The target is a DUF222 domain-containing protein: MEVRRPKVLDTHPGEEIVAWAREQLAIAQSILDNPGGGLLFATQTIGQVRSGLAERDATRWREVVELLDRAEDASVHREFGVARKLLDEAAAKVV

The starting nanobody (VHH), numbered sequentially along its chain, was: QVQLQESGGGLVQAGGSLRLSCTTSGRIPSNYIVSWFRQAPGEEREFVGAILVANGIADYADSVKGRFTISRDNAKNTFYLQMNSLKTEDTAVYYCAAGEYFAVFRPEGYDYWGQGTQVTVSS

In silico complex, binder last:
Amino acid sequence: MEVRRPKVLDTHPGEEIVAWAREQLAIAQSILDNPGGGLLFATQTIGQVRSGLAERDATRWREVVELLDRAEDASVHREFGVARKLLDEAAAKVV
Amino acid sequence: QVQLQESGGGLVQAGGSLRLSCTTSGRIPSNYIVSWFRQAPGEEREFVGAILVANGIADYADSVKGRFTISRDNAKNTFYLQMNSLKTEDTAVYYCAAGEYFAVFRPEGYDYWGQGTQVTVSS
């Protein structure tokens, strides 16, 4: 069984990755406001953005990547207020 | 309104493979999930797996992990359930459903349902 590669590395050249990342983080923000059964989607979405930005340009996105790593960890530990605040800080820096 | 239609069901031998399709009549919002459920006679509807429309992240019930894969083709408004290494206990009517991300395992949380397609796995 083959797992498809994330499209962020193959199809989002230049500043299109910024628009993509903002959209994904907005979805993660929405899930964290009312996690219900969707926590896995939030934590994995955060991780996908973190790894996508790091693979594109680890230097440019270092601060965002660090914030997303902490937000992902907070989400896994169900610290939703902490995760949401970190996610907001990260999203504000995706420019 | 979005309408969903399953196809691709049928009779298959144990150990075999089958791919189901869920075709949508319109665009599903990006904050939605598309999920597969199944129901065998005399049993409650069982969650099989879900895919987040915005980014293609999927999750699966433990009973099918490693054997089933959900994917999509945005150009065709179609979601797929690839079923490999089928077992007789996979016999059921399979439904696709669409709803907001927090519906996940709960059938009552989904806004749209298909009519179902029968999968029969013979020994």

All structures and outcomes here reflect a computer's prediction of the interface, and none was measured at the bench.

The first candidate, N55→L in the binder's CDR2, ranked lower than the starting design. N55 had hydrogen-bonded to Q24 and T45, both on target helices, whereas the leucine variant could not be placed on the target with confidence. Leucine is close to asparagine in size but has no side-chain donor or acceptor, so losing those bonds was a likely cause.

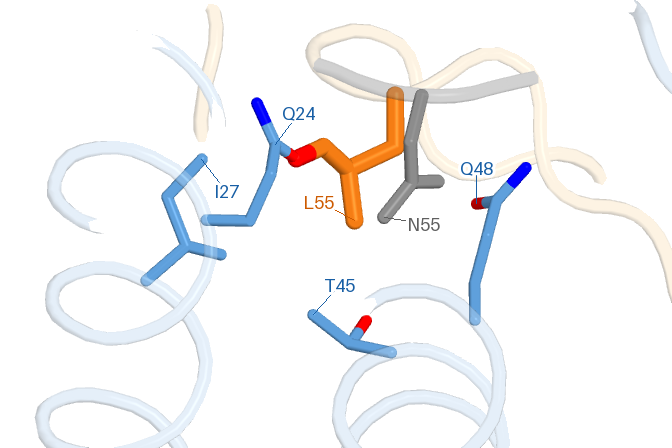
Binder mutation N55→L, with the old side chain in gray, the new one in orange, and target residues Q24, I27, T45 and Q48 in blue. Only one of the repeated predictions is pictured each time, with dashes for its possible hydrogen bonds; the text goes by what most predictions agree on, which may be fewer bonds.

With N55→T, predicted affinity was also lower than at the start, and the binding pose was uncertain. Threonine can form hydrogen bonds, but its hydroxyl sits on a short, branched side chain that probably could not span the target's Q24 and T45 as the amide had.

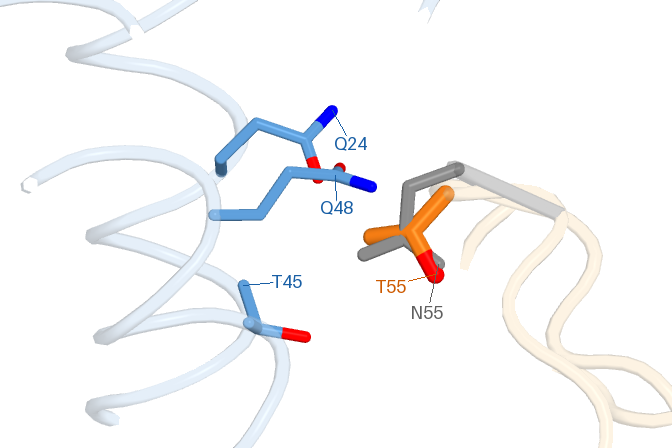
N55→T laid onto the earlier design's pose, beside target Q24, T45 and Q48.

N55→S brought another predicted loss and no dependable pose. Serine is polar and unbranched, so neither greasiness nor branching alone could explain all three results. Together they suggested that bonding to both target Q24 and T45 depended on the reach and geometry of asparagine's amide.

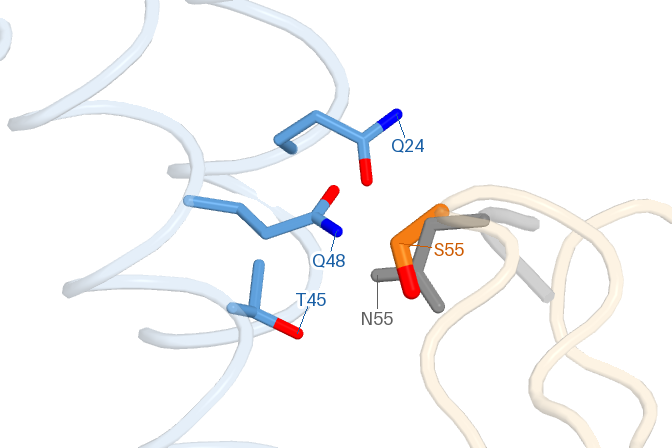
N55→S with target residues Q24, T45 and Q48.

The modelled interface deteriorated sharply with A50→I, also in CDR2. The alanine had only grazed F41 on a target helix, and with isoleucine no reliable binding arrangement emerged. A light contact does not necessarily mean there is a cavity to fill: the three extra carbons may have crowded F41 or the binder's own neighboring side chains.

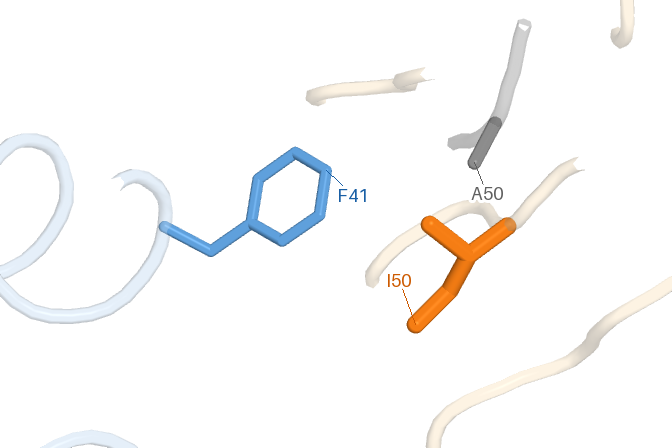
A50→I next to the target's F41.

Next came I57→W in CDR2, which ranked below the starting design. I57 had rested against target F41, Q44 and T45, covering about one turn of helix. The tryptophan variant had no well-defined position on the target. Although it kept a hydrophobic side chain, its broad, rigid ring plausibly fitted that surface less well than a compact aliphatic group.

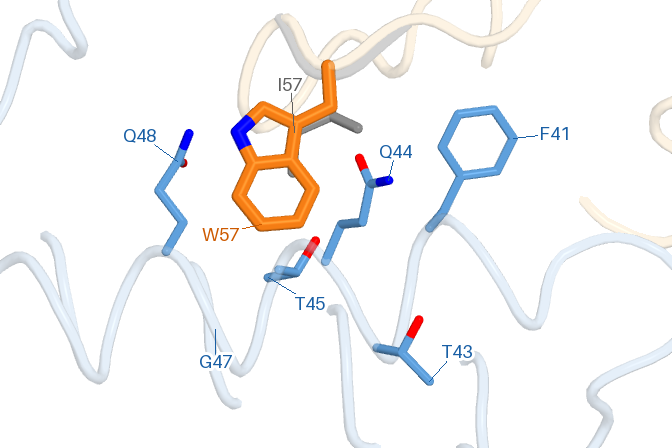
I57→W overlaid on the earlier design's pose, with target residues including F41, Q44, T45 and Q48.

At the same position, I57→K gave a large predicted loss. The packing on target F41, Q44 and T45 gave way to an uncertain pose. Lysine is flexible and its charge is costly to shield from water, which may have made it an even poorer substitute than tryptophan. The starting design remained the running best.

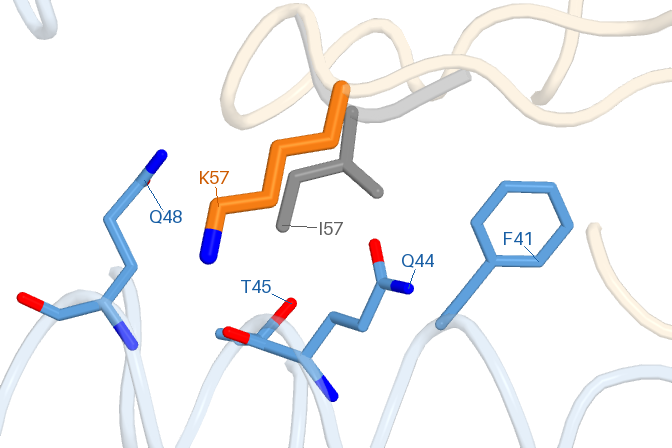
I57→K placed on the earlier design's pose, near target F41, Q44, T45 and Q48.

Predicted affinity was higher with F105→Y in CDR3. The phenylalanine had scarcely reached G37 in a target loop, while the tyrosine packed against it. Elsewhere, the binder's Y101 gained a hydrogen bond to the backbone of target N34. Glycine leaves the backbone exposed for a ring to lie against, and the added hydroxyl may have shifted CDR3 into a closer fit, although it made no hydrogen bond to the target itself. This candidate became the running best.

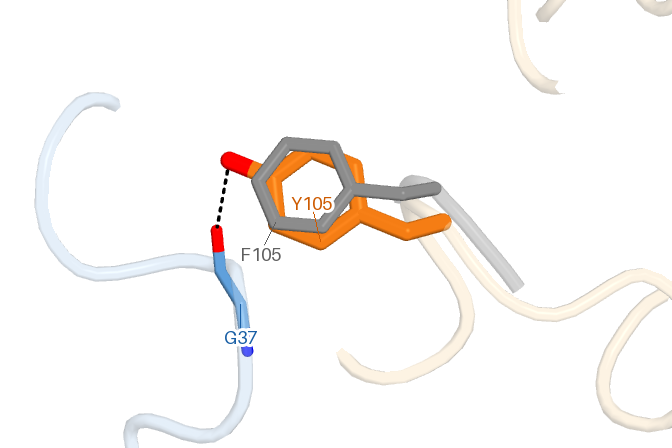
F105→Y beside target residue G37.

On that background, D59→W in CDR2 ranked far lower. Despite its charge, D59 had been lying against the target's hydrophobic L40 and F41, so tryptophan might seem the better chemical match. Yet the variant could not be positioned reliably. The ring may have been too large for the space, or the aspartate may have helped by keeping the edge of the site hydrated.

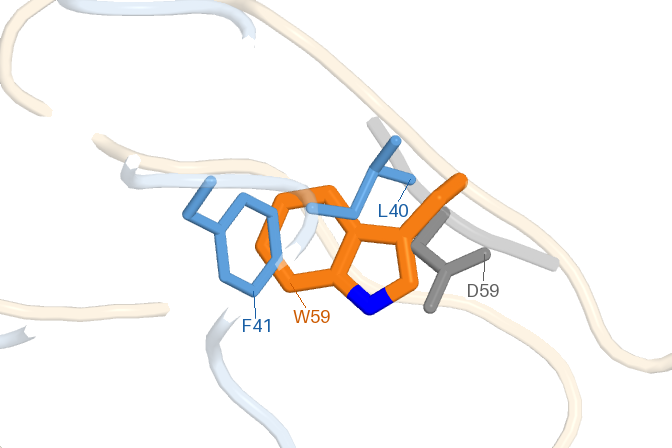
D59→W superimposed on the earlier design's pose, with target L40 and F41.

The pair I33→L/A103→K, in CDR1 and CDR3 respectively, improved the modelled interface. L33 packed against target F41 as I33 had, and position 103 had no persistent target contact as either alanine or lysine. The pose shifted, however. Binder Y101 gave up its hydrogen bonds to the backbone of target S30 and N34, formed one to that serine's side chain, and picked up packing on target I27. Binder F102 also settled against target N34.

Leucine's different branching may have reseated the binder around F41, or the lysine may have altered how CDR3 lay. Neither mutation was tried alone, so the credit could not be divided. Both joined F105→Y in the running best.

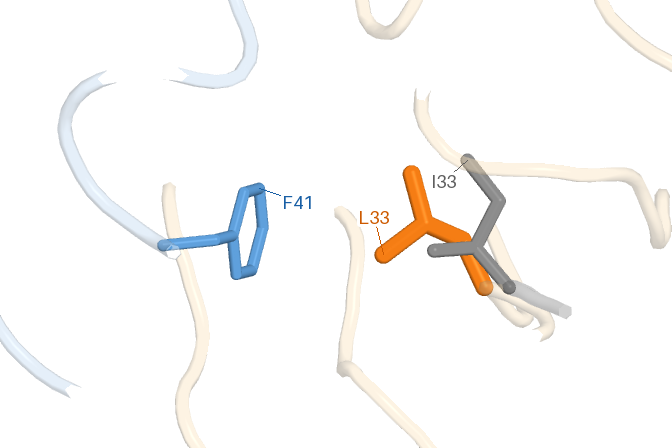
The I33→L mutation with target F41.

V53→L in CDR2 lowered predicted affinity relative to this new running best. Neither valine nor leucine made a lasting contact with the target, so the contacts did not explain the loss. An effect on the shape of the loop carrying the binder's L52, A54 and N55 was one possibility.

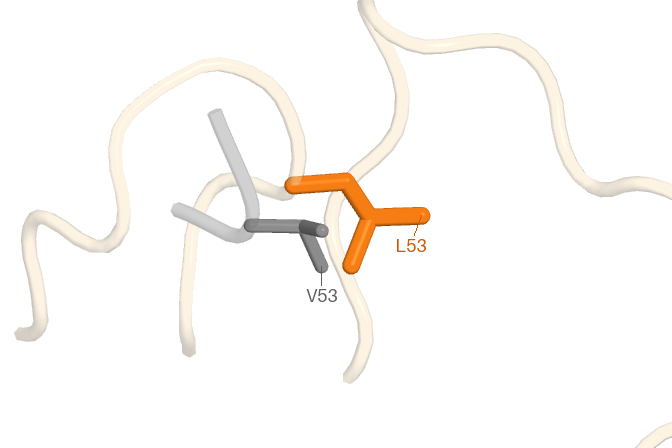
V53→L, with no target residue near enough to be drawn.

The ranking was essentially unchanged by V104→H in CDR3. Histidine preserved valine's packing against target G37 and F41 and added a hydrogen bond to the G37 backbone. A polar group must give up bonds to water to make one at an interface, and that cost may have cancelled the benefit. The running best kept V104.

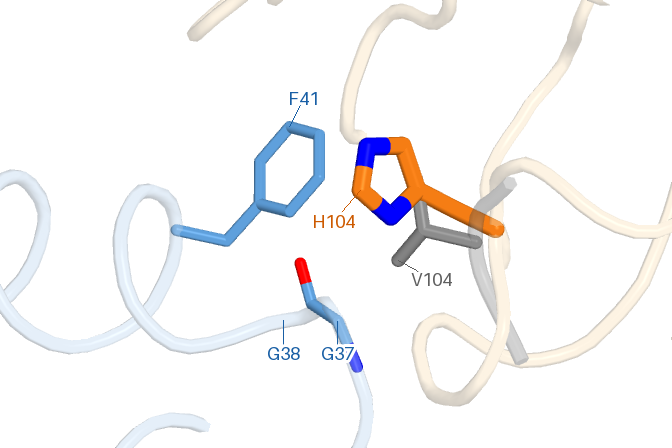
V104→H among target residues G37, G38 and F41.

Two CDR3 mutations together, Y101→N/V104→T, produced a large predicted loss. Y101 had packed on target I27, S30 and I31 and hydrogen-bonded to that serine, while V104 had lain against target G37 and F41. Neither replacement held a steady contact, and the binder's Y105 moved from G37 to F41.

Asparagine removed an aromatic ring, and threonine put a hydroxyl where valine had a methyl group. Less nonpolar surface on CDR3 was a plausible explanation, but this candidate could not show whether one mutation or the combination was responsible.

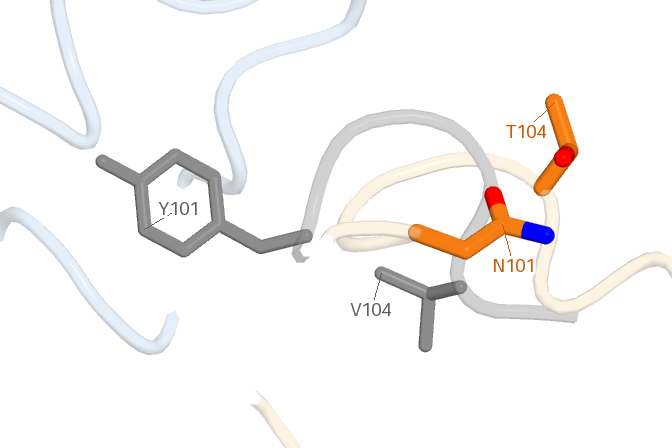
Y101→N/V104→T with the old binder laid onto the new pose and no target residue close enough to show.

S30→Y/V53→L, in the binder's CDR1 and CDR2, ranked lower than the running best. Binder S30 had hydrogen-bonded to E23 on a target helix, and the tyrosine both bonded to and packed against that glutamate. Position 53 still had no stable contact with the target. Since V53→L had already caused a loss alone, it could have accounted for this one too. Any benefit from the tyrosine was not enough to rescue the pair.

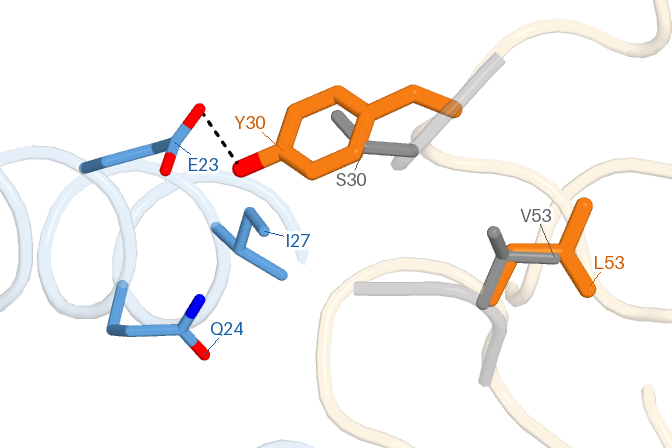
Binder mutations S30→Y/V53→L, with target E23, Q24 and I27.

Y101→K in CDR3 delivered a predicted gain. The tyrosine's packing on target I27, S30 and I31 disappeared along with its hydrogen bond, and the lysine merely brushed target N34. Meanwhile binder F102 gained packing on target I31, and binder Y105 lost its packing on target G37.

The contacts did not readily explain the gain, though removing one ring may have let its neighbor F102 sit more favorably on the helix. The result did show that Y101 was dispensable, so the earlier Y101→N/V104→T loss probably involved more than the missing tyrosine. K101 was carried forward in the running best.

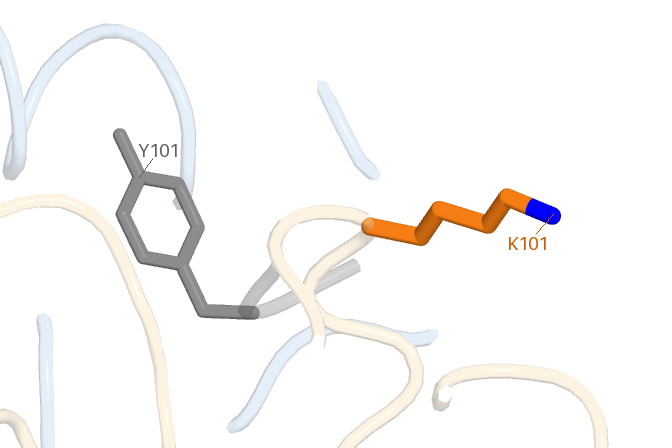
Y101→K with the old binder overlaid on the new pose, and no target residue within drawing distance.

When N55→T was tried on this updated background, predicted affinity was much lower. N55 had still been bonding to target Q24 and T45, and replacing it again left the pose unresolved. The gains accumulated through CDR1 and CDR3 had apparently not freed the binder from its dependence on this amide.

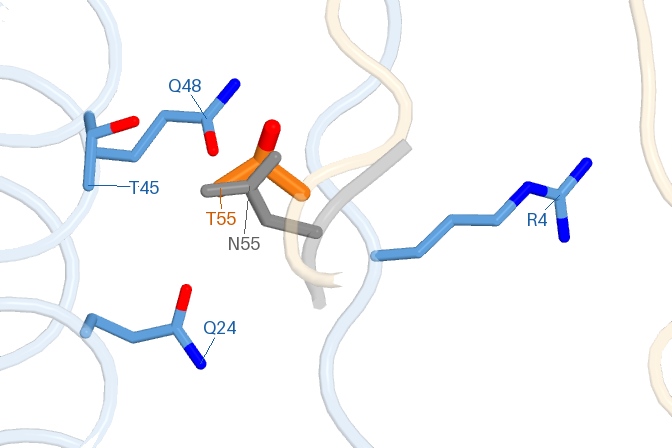
N55→T shown with target R4, Q24, T45 and Q48.

With L52→Y in CDR2, the modelled interface deteriorated severely. L52 had packed against both I27 and F41 of the target, and the tyrosine variant yielded no trustworthy placement. A longer, rigid side chain with a polar tip probably could not be accommodated between those hydrophobic residues.

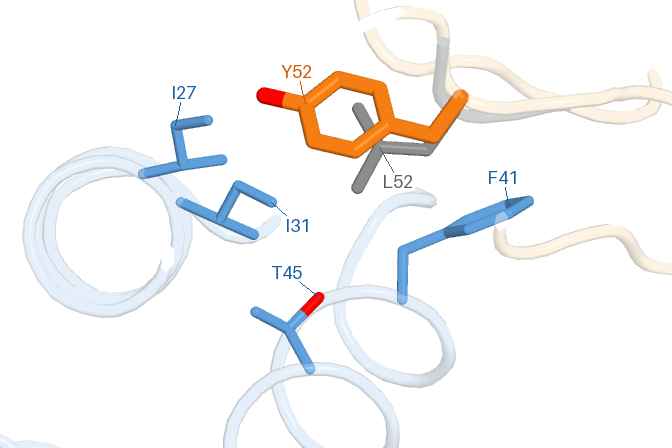
L52→Y amid target residues I27, I31, F41 and T45.

S30→R in the binder's CDR1 left predicted affinity about where it was. The serine's hydrogen bond to target E23 was replaced by a salt bridge and packing against the same residue. The charges were complementary, but surface salt bridges often yield little, because water competes for both partners and a long side chain loses freedom. That may have applied here, and the running best retained serine.

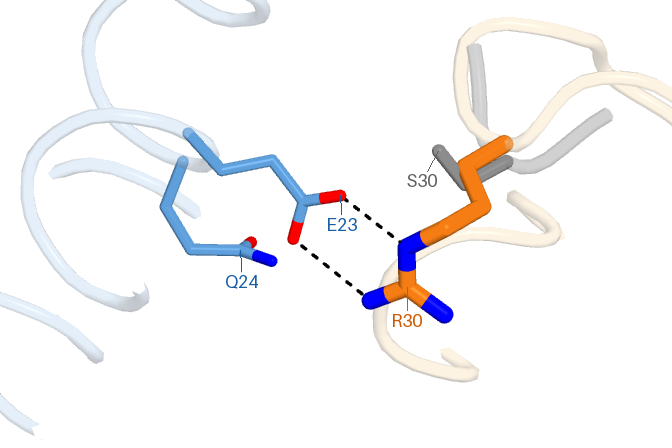
Binder mutation S30→R beside target E23 and Q24.

The overall best design carried I33→L/Y101→K/A103→K/F105→Y. It ranked far higher than the starting design, and its interface was predicted with confidence.

Its sequence was: QVQLQESGGGLVQAGGSLRLSCTTSGRIPSNYLVSWFRQAPGEEREFVGAILVANGIADYADSVKGRFTISRDNAKNTFYLQMNSLKTEDTAVYYCAAGEKFKVYRPEGYDYWGQGTQVTVSS

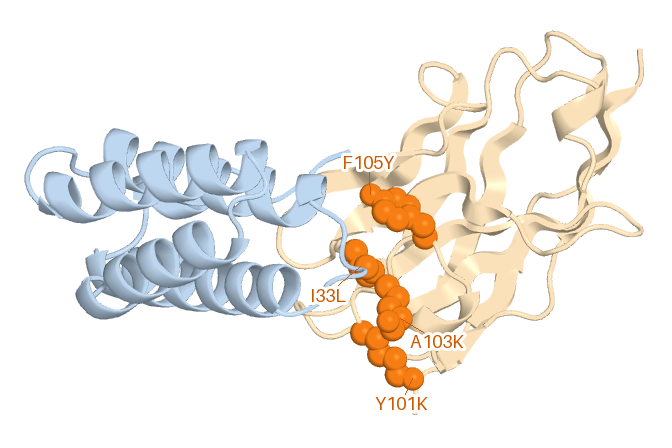
The whole final complex, with the target in pale blue, the binder in pale orange, and side chains that differ from the start as orange spheres.

Against this target, the predictions favored a binder that surrounded the target's F41 with modestly sized side chains. In the best design these were the aliphatic L33, L52, I57 and V104, together with D59, which also touched target L40. Binder I57 extended along the helix to Q44, T45 and Q48, while binder N31 and L52 covered target I27 and binder F102 covered target I31.

Beside that patch, the predictions favored a precise polar anchor: asparagine at binder position 55, bonding to target Q24 and T45, supported by a bond from the binder's A54 backbone to Q24. Other binder positions were more permissive. Position 30 could meet target E23 with serine or arginine, and 104 accepted histidine about as well as valine. Tyrosine at 105 and lysine at 101 were each preferred when introduced, though neither ended up as a main contact, and L33 and K103 were supported only as a pair.

The changes to avoid, by these predictions, lay mostly in the binder's CDR2: bulkier residues at 50, 52, 57 or 59, lysine at 57, leucine at 53, and leucine, threonine or serine at 55. The CDR3 pair Y101→N/V104→T was also strongly disfavored. Every predicted gain left CDR2 intact and involved a change in CDR3, and an extra hydrogen bond or salt bridge was not by itself enough to raise predicted affinity.